# Mutating a minibinder against a Deinococcus DUF4180 domain-containing protein

Target sequence: MAHPETFTINTLGFLGVRAESVLDLPGLIGAVYGLDGLIVHATDVGPDFYRLESGLAGELFQRLVHLRLPTACVLPDWNAHGERFAQLASEHARHPQVRFVHTDEDALLWLAGQLGPDS

Starting binder sequence: SKRRKRAVKSLIEFAGEYGLNQFFKKNPKSPEKRAKLIEAVKKFTEESQEKVKKAPKESLESFIRTFYRELIAILAAAR

This is the structural model for those sequences.
């Protein structure tokens, strides 16, 4: 990885994009291209994100992993969206690339570790 | 490490900008009041970035949590 003077971090909301359907993903990926870190808030996604059969969450995560873009998903209550989504969120609680956290503070902490690992 | 310090400094700058943006969406202010708050947050983030430069072995977790809590307090006081 290059050693830039600064790292570029943004949120989907600050970029003005939302993940409401899989049709949004090409534009979303274009908007996050080149970022060093991404934060996704609950307000940045539509209902299909929580409905796993829609494919939205899976496709979004697959594309973010392909970009090697560390992404923190800030969701205050992982259980509010049904058992299937809660299981997906639990599986991403320690995911190395797309990490589910509960708060902005935890998102910042996790991203700091991703961008500046102890070695 | 230099990379870790750069990451923390970048996150501090981002958090300040994002926090101000979210604050103004909920709390419309006159241009003069907006400029005053922007300057206060900028001063705080710059001071925090200087602390990162000078504290090479401070716990990353403790620093970020303290910074974020103080940022939130500054914004809350401006409501």
């Amino acid at each position: 990885m290059a050693h830039p003077e600064t790292f570029t971090i943004n949120t989907l909301g600050f970029l003005g994009v939302r993940a409401e359907s899989v049709l949004d993903l090409p534009g979303l990926i274009g908007a996050v291209y080149g970022l060093d870190g991404l934060i996704v808030h609950a307000t940045d996604v539509g209902p299909d994100f929580y409905r796993l059969e829609s494919g939205l969450a899976g496709e979004l995560f697959q594309r973010l992993v392909h970009l090697r873009l560390p992404t923190a998903c800030v969701l205050p209550d992982w259980n509010a969206h049904g058992e299937r989504f809660a299981q997906l969120a639990s599986e991403h609680a320690r995911h190395p690339q797309v990490r589910f956290v509960h708060t902005d503070e935890d998102a910042l902490l996790w991203l700091a570790g991703q961008l500046g690992p102890d070695s | 490490s230099k990379r870790r310090k750069r990451a923390v400094k970048s996150l501090i700058e981002f958090a300040g900008e994002y926090g101000l943006n979210q604050f103004f969406k909920k709390n419309p202010k006159s241009p003069e009041k907006r400029a005053k708050l922007i300057e206060a947050v900028k001063k705080f983030t710059e001071e925090s970035q200087e602390k990162v430069k000078k504290a090479p072995k401070e716990s990353l977790e403790s620093f970020i949590r303290t910074f974020y809590r103080e940022l939130i307090a500054i914004l809350a006081a401006a409501r």

The site on this DUF4180 domain-containing protein combines strand residues (I9, N10, T11, I39, H41), helical residues (F14 and the stretch from D104 to L115) and loops around F7 and G116. Helix 1 of the 79-residue binder spans these features, while helix 3 meets target D104, E105, D106, L108 and L109. All structures and binding effects described here are computed, not measured.

Mutations always refer to the binder, and each variant is built on the running best, initially the starting design.

## 1. R4→P + F14→I + N21→V

In helix 1, R4 hydrogen-bonds to the backbone of target G116 and forms a salt bridge with D118. Binder F14 packs against target I9, N10, T11 and I39, and binder N21 against target F14.

Our model estimates that the combination greatly diminishes binding, and it finds no reliable pose. Proline and β-branched side chains suit helices poorly, but no single mutation can be blamed.

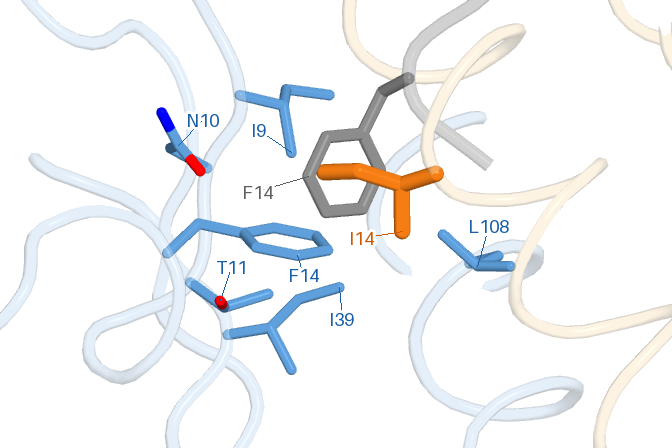
F14→I near target I9, T11 and I39, with the old side chain gray, the new one orange and target residues blue. These views use one predicted model apiece and draw its polar contacts as dashes; the description keeps to bonds found in a majority of the models.

## 2. F14→M + E17→A + R65→H

Binder F14 rests on the target's strand residues, and E17 grazes target F14. In helix 3, R65 lies against target L109 and forms salt bridges with E105 and D106.

By the model's reckoning, this variant is a far weaker binder than the running best, with no dependable placement. Losing the aromatic ring, the positive charge or both could be responsible.

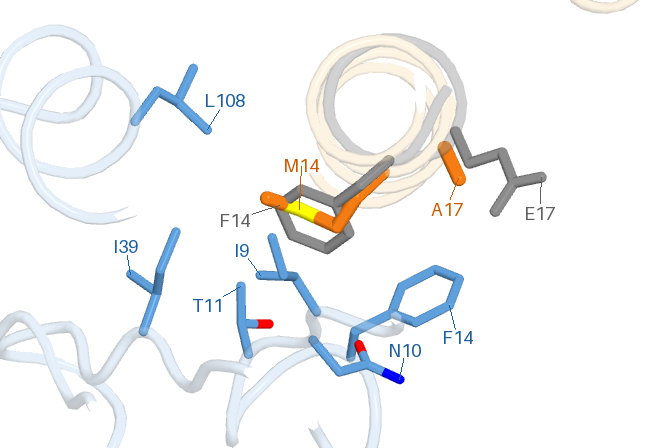
F14→M + E17→A near target I9, T11, F14 and I39.

## 3. F14→N

Binder F14, which covers target I9, N10, T11 and I39, becomes small and polar.

Applied to this binder, F14→N is predicted to be highly detrimental, and the pose is uncertain. Asparagine probably covers this partly hydrophobic patch poorly.

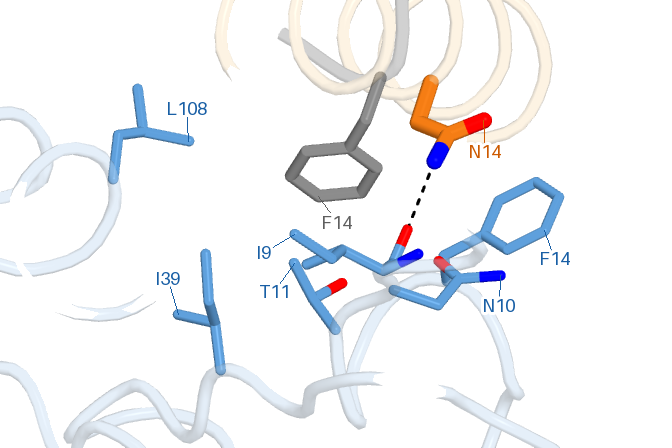
F14→N beside target I9, N10, T11 and I39.

## 4. Q22→E

Q22, in helix 1, makes no lasting contact with the target.

The variant is predicted to bind about as well as the running best, which is kept. Glutamate also stays clear of the target, which likely explains why the charge is tolerated.

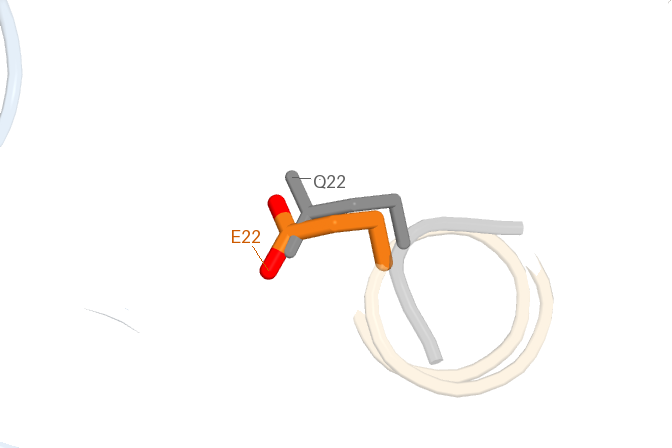
Q22→E, with no target residue close enough to be drawn.

## 5. R4→H

R4 engages the target loop through the G116 backbone and the D118 carboxylate.

Our model estimates that R4→H leaves binding essentially unchanged, and it is not adopted. Histidine still touches target G116 but loses the hydrogen bond and salt bridge. Binder R3 may compensate, as it now bonds to the backbone of target P117 and contacts D118.

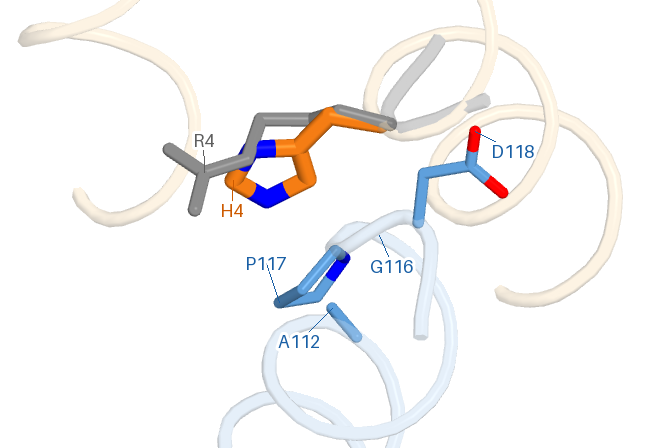
R4→H beside target G116, P117 and D118.

## 6. L11→V

L11, in helix 1, sits among hydrophobic target residues I9, L108, L111 and A112.

By the model's reckoning, the L11→V variant is a stronger binder, and it becomes the running best. Valine gives up target L111 but keeps the others. Binder A7 now reaches target A112, and binder R6 trades a backbone hydrogen bond with target P4 for one with T6. Binder R4 and Y68 lose their hydrogen bonds to target G116 and D104. The shorter side chain may let helix 1 settle more closely.

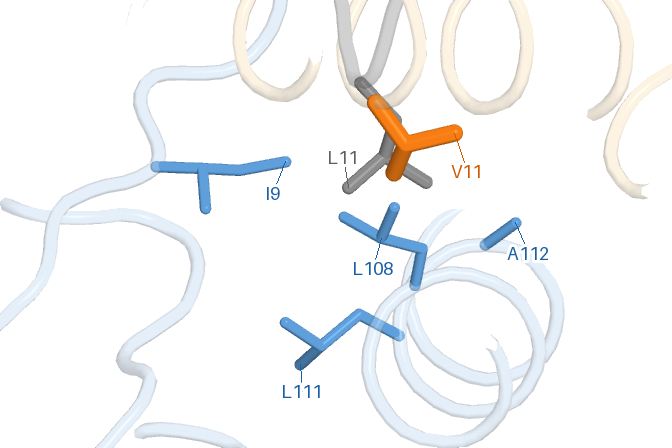
L11→V among target I9, L108, L111 and A112.

## 7. N21→H

Binder N21 leans on target F14 at the edge of the site.

Applied to the V11 binder, N21→H is predicted to be roughly neutral and is not retained. Histidine keeps the contact, suggesting that either polar side chain can serve. Binder R4 regains its hydrogen bond to target G116 without evident benefit.

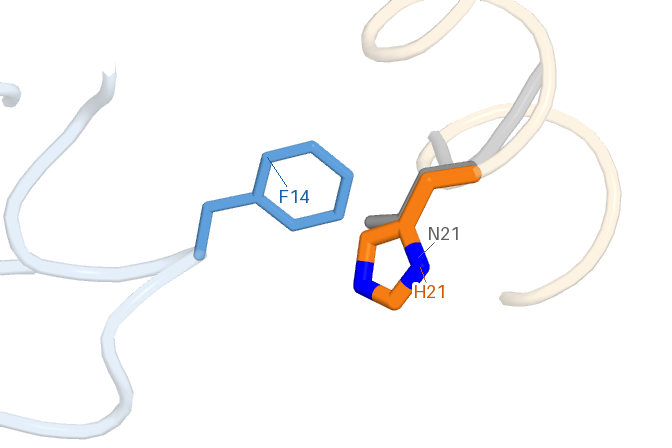
N21→H next to target F14.

## 8. F14→N + N21→H + Q22→E

In the running best, binder F14 touches target I9, N10, T11, F14 and I39. N21 also meets target F14, while Q22 has no steady partner.

The variant is predicted to be about as good a binder as the running best and does not replace it. N14 retains only target I9, H21 stays on target F14, and E22 remains free. Binder V11 gains target L111, and Y68 bonds again to target D104. These contacts do not readily explain why losing the ring is tolerated.

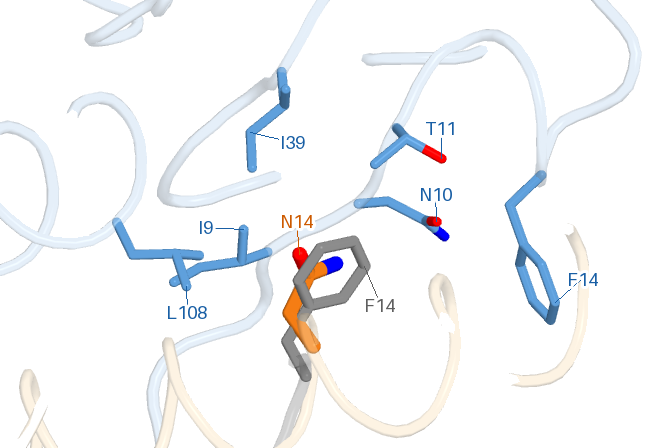
F14→N from this variant, near target I9, T11 and I39.

## 9. F14→N

The phenylalanine spanning target I9, N10, T11, F14 and I39 is now replaced on its own in the V11 binder.

Our model estimates that F14→N sharply diminishes binding. The pose shifts and N14 has no stable target contact. Binder R3 loses its packing on target L115, and R4 its salt bridge with target D118. The ring seems to help seat helix 1, although variant 8 shows that the model can manage without it in some contexts.

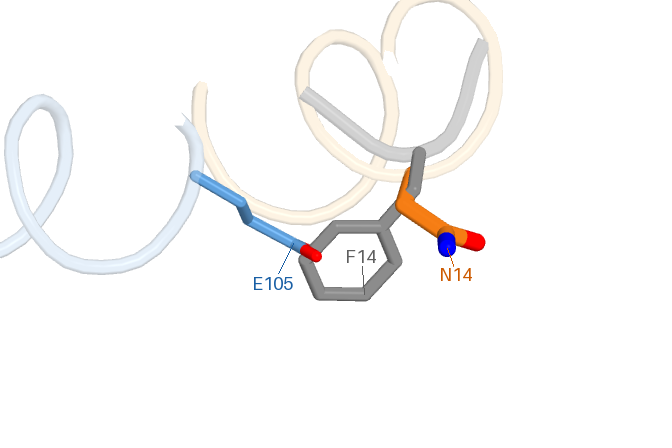
F14→N with the old binder laid onto the new pose, and target E105 drawn.

## 10. R3→Y

R3, early in helix 1, packs against target F7, L115 and G116 and hydrogen-bonds to the L115 backbone.

By the model's reckoning, this variant is about as good a binder as the running best, which stands. Tyrosine only brushes those residues, and binder R6 loses its contacts with target E5 and T6. These peripheral interactions appear to contribute little.

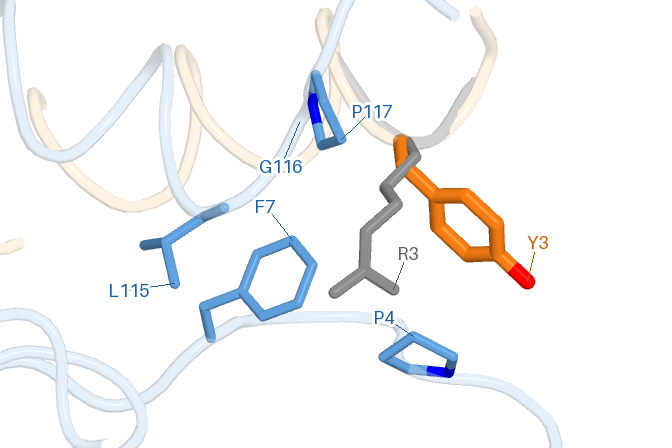
R3→Y near target F7, L115 and G116.

## 11. F14→L + Q49→E + E61→Q

Binder F14 covers the strand patch and target F14. In helix 2, Q49 hydrogen-bonds to target H3, and in helix 3, E61 rests on target L109.

Together, these mutations are predicted to be strongly detrimental to binding. In a shifted pose, L14 loses target I39 and picks up F7, E49 leaves target H3, and Q61 bonds to the backbone of target L109. Binder R3 moves from target F7 and L115 to a salt bridge with D36. The new polar contacts apparently cannot offset the displacement, whose cause is not isolated.

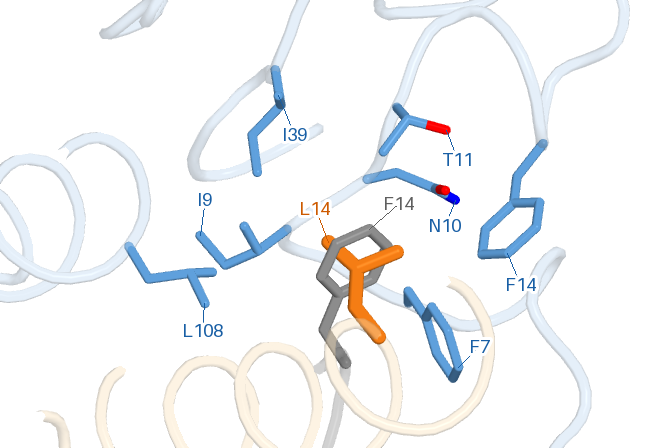
F14→L near target F7, I9, T11 and I39.

## 12. R3→Q + Q49→R + Y68→F

R3 contacts target F7, L115 and G116, Q49 bonds to target H3, and Y68 in helix 3 lies against target E105 and L108.

This variant is predicted to be a worse binder than the running best. Q3 only skims its former partners, and R49 leaves target H3 to graze T6. F68 keeps its packing and adds target D104. Since weakened contacts at position 3 are tolerated in variant 10, position 49 is a plausible but unproven cause.

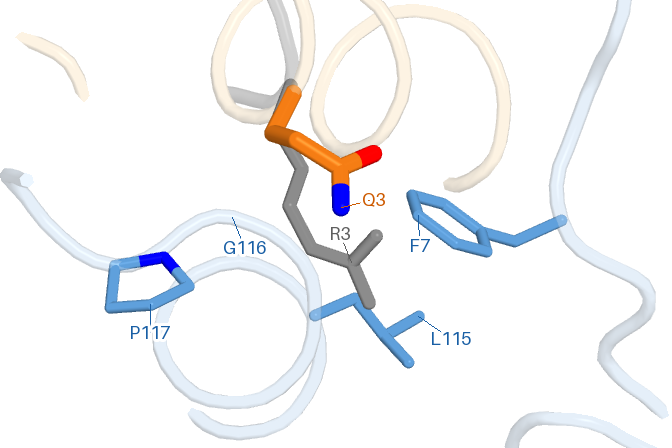
R3→Q near target F7, L115 and G116.

## 13. Q49→L

Q49 both packs against and hydrogen-bonds to target H3.

Our model estimates that Q49→L greatly diminishes binding. Leucine makes no persistent target contact. Binder F14 also loses target I39, R4 its salt bridge with target D118, and R6 its bond to target T6. Every replacement of Q49 so far loses H3 and accompanies a predicted decline, so the amide may help steady the arrangement.

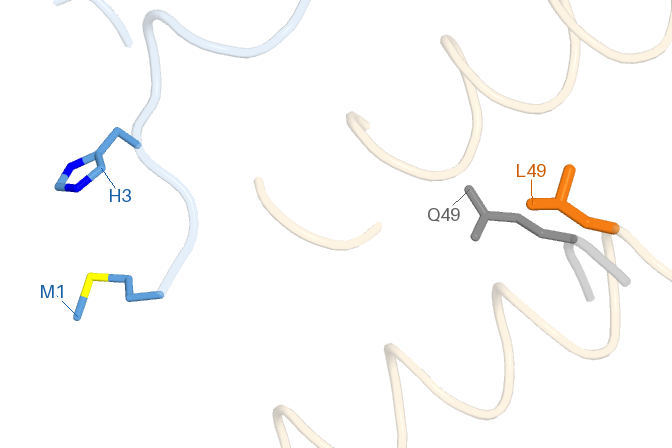
Q49→L near target M1 and H3.

## 14. A7→L + E17→Q + E61→L

A7, in helix 1, fits against target F7, A112 and L115. E17 lightly touches target F14, and E61 contacts target L109.

By the model's reckoning, this variant is a much weaker binder than the running best. The pose shifts: L7 exchanges target F7 for I9, Q17 moves onto target F7, and L61 onto target A112 and G113. Leucine may be too bulky for position 7, though it is not tested alone.

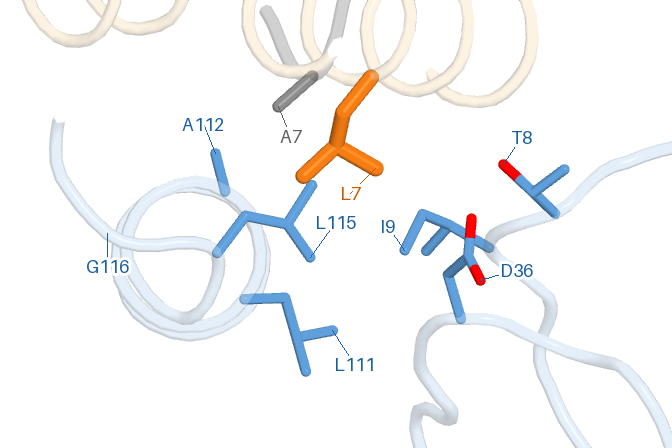
A7→L among target I9, L111, A112 and L115.

## 15. R4→L + S10→N + R65→E

R4 pairs with target D118, S10 in helix 1 hydrogen-bonds to the backbone of target F7, and R65 pairs with target E105 and D106.

Applied to this binder, the combination is predicted to be severely detrimental, and no trustworthy pose emerges. Glutamate at 65 would face an acidic patch, making repulsion a likely contributor, but the other mutations may also matter.

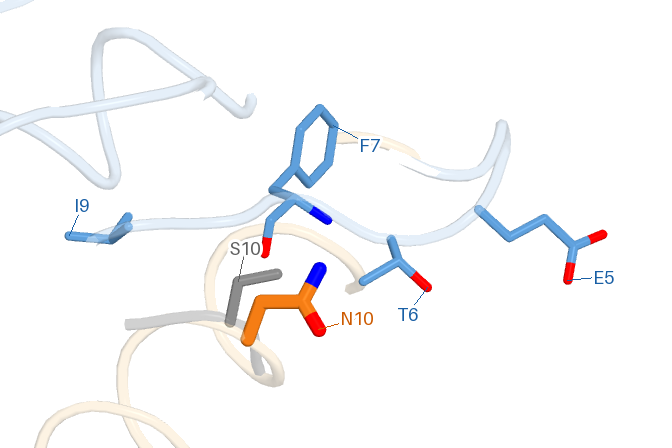
S10→N near target E5, T6, F7 and I9.

## 16. E13→A

E13, in helix 1, makes only glancing contact with target M1 and T6.

The variant is predicted to bind about as well as the running best and is not carried forward. Alanine has no consistent target contact, while binder R4 recovers its bond to target G116. The glutamate appears dispensable.

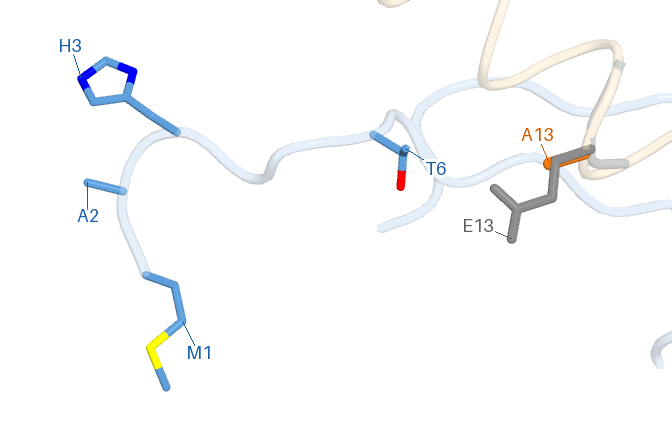
E13→A near target M1, H3 and T6.

## 17. F14→Y + E61→D + I64→L

Binder F14 contacts target I9, N10, T11, F14 and I39. E61 and I64, both in helix 3, rest on target L109.

Our model estimates that the combination boosts binding, and it becomes the running best. Y14 keeps the strand contacts and exchanges target F14 for L108. D61 stays on target L109, and L64 covers both L108 and L109. Fuller burial of target L108 may explain the gain, but no mutation can be credited individually.

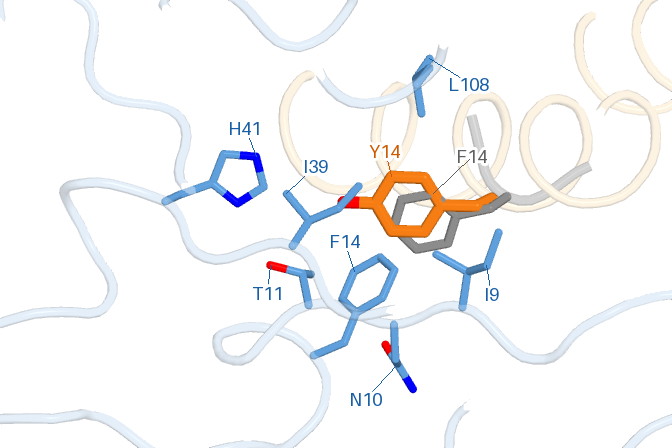
F14→Y near target I9, T11, I39, H41 and L108.

## What the predictions favor

The best design overall carries L11→V + F14→Y + E61→D + I64→L. It has a confidently modelled interface and is predicted to bind far better than the starting design.

Final binder sequence: SKRRKRAVKSVIEYAGEYGLNQFFKKNPKSPEKRAKLIEAVKKFTEESQEKVKKAPKESLDSFLRTFYRELIAILAAAR

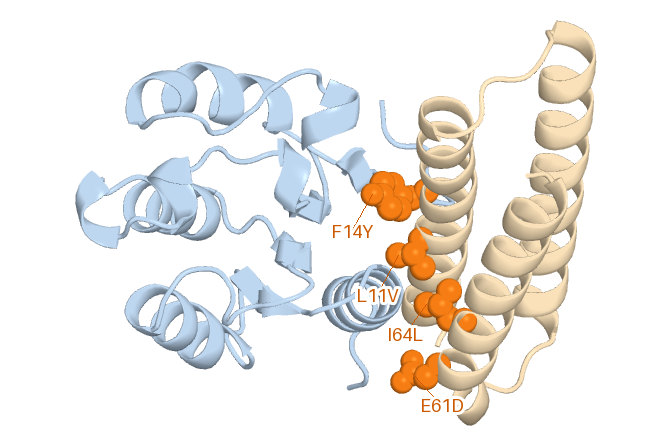
The final complex, with the target pale blue, the binder pale orange and side chains that differ from the start as orange spheres.

The predictions favor a closely fitted hydrophobic center. At binder position 11, valine is preferred to leucine against target I9, L108 and A112. Position 14 is best served by an aromatic ring over target I9, T11 and I39, as nonaromatic replacements fare badly in all but one combination. Leucine at 64 suits target L108 and L109, and small side chains at 7 and 10 fit beside target F7, though the evidence for these comes from combined mutations.

Around this center, the best model places binder R65 and R69 against acidic target E105, with R65 also reaching D106. Binder Y18 hydrogen-bonds to target H41 and Y68 lies on L108, although Y18 and R69 are never varied. Glutamine is worth keeping at 49, even though its contact with target H3 is not seen in the final interface. Binder positions 3, 4, 13, 21 and 22 each tolerate the single substitution tried.

The predictions argue against leucine at 49 and, in most contexts, losing the ring at 14. More tentatively, they also disfavor adding bulk at 7 and removing or reversing the positive charge at 65.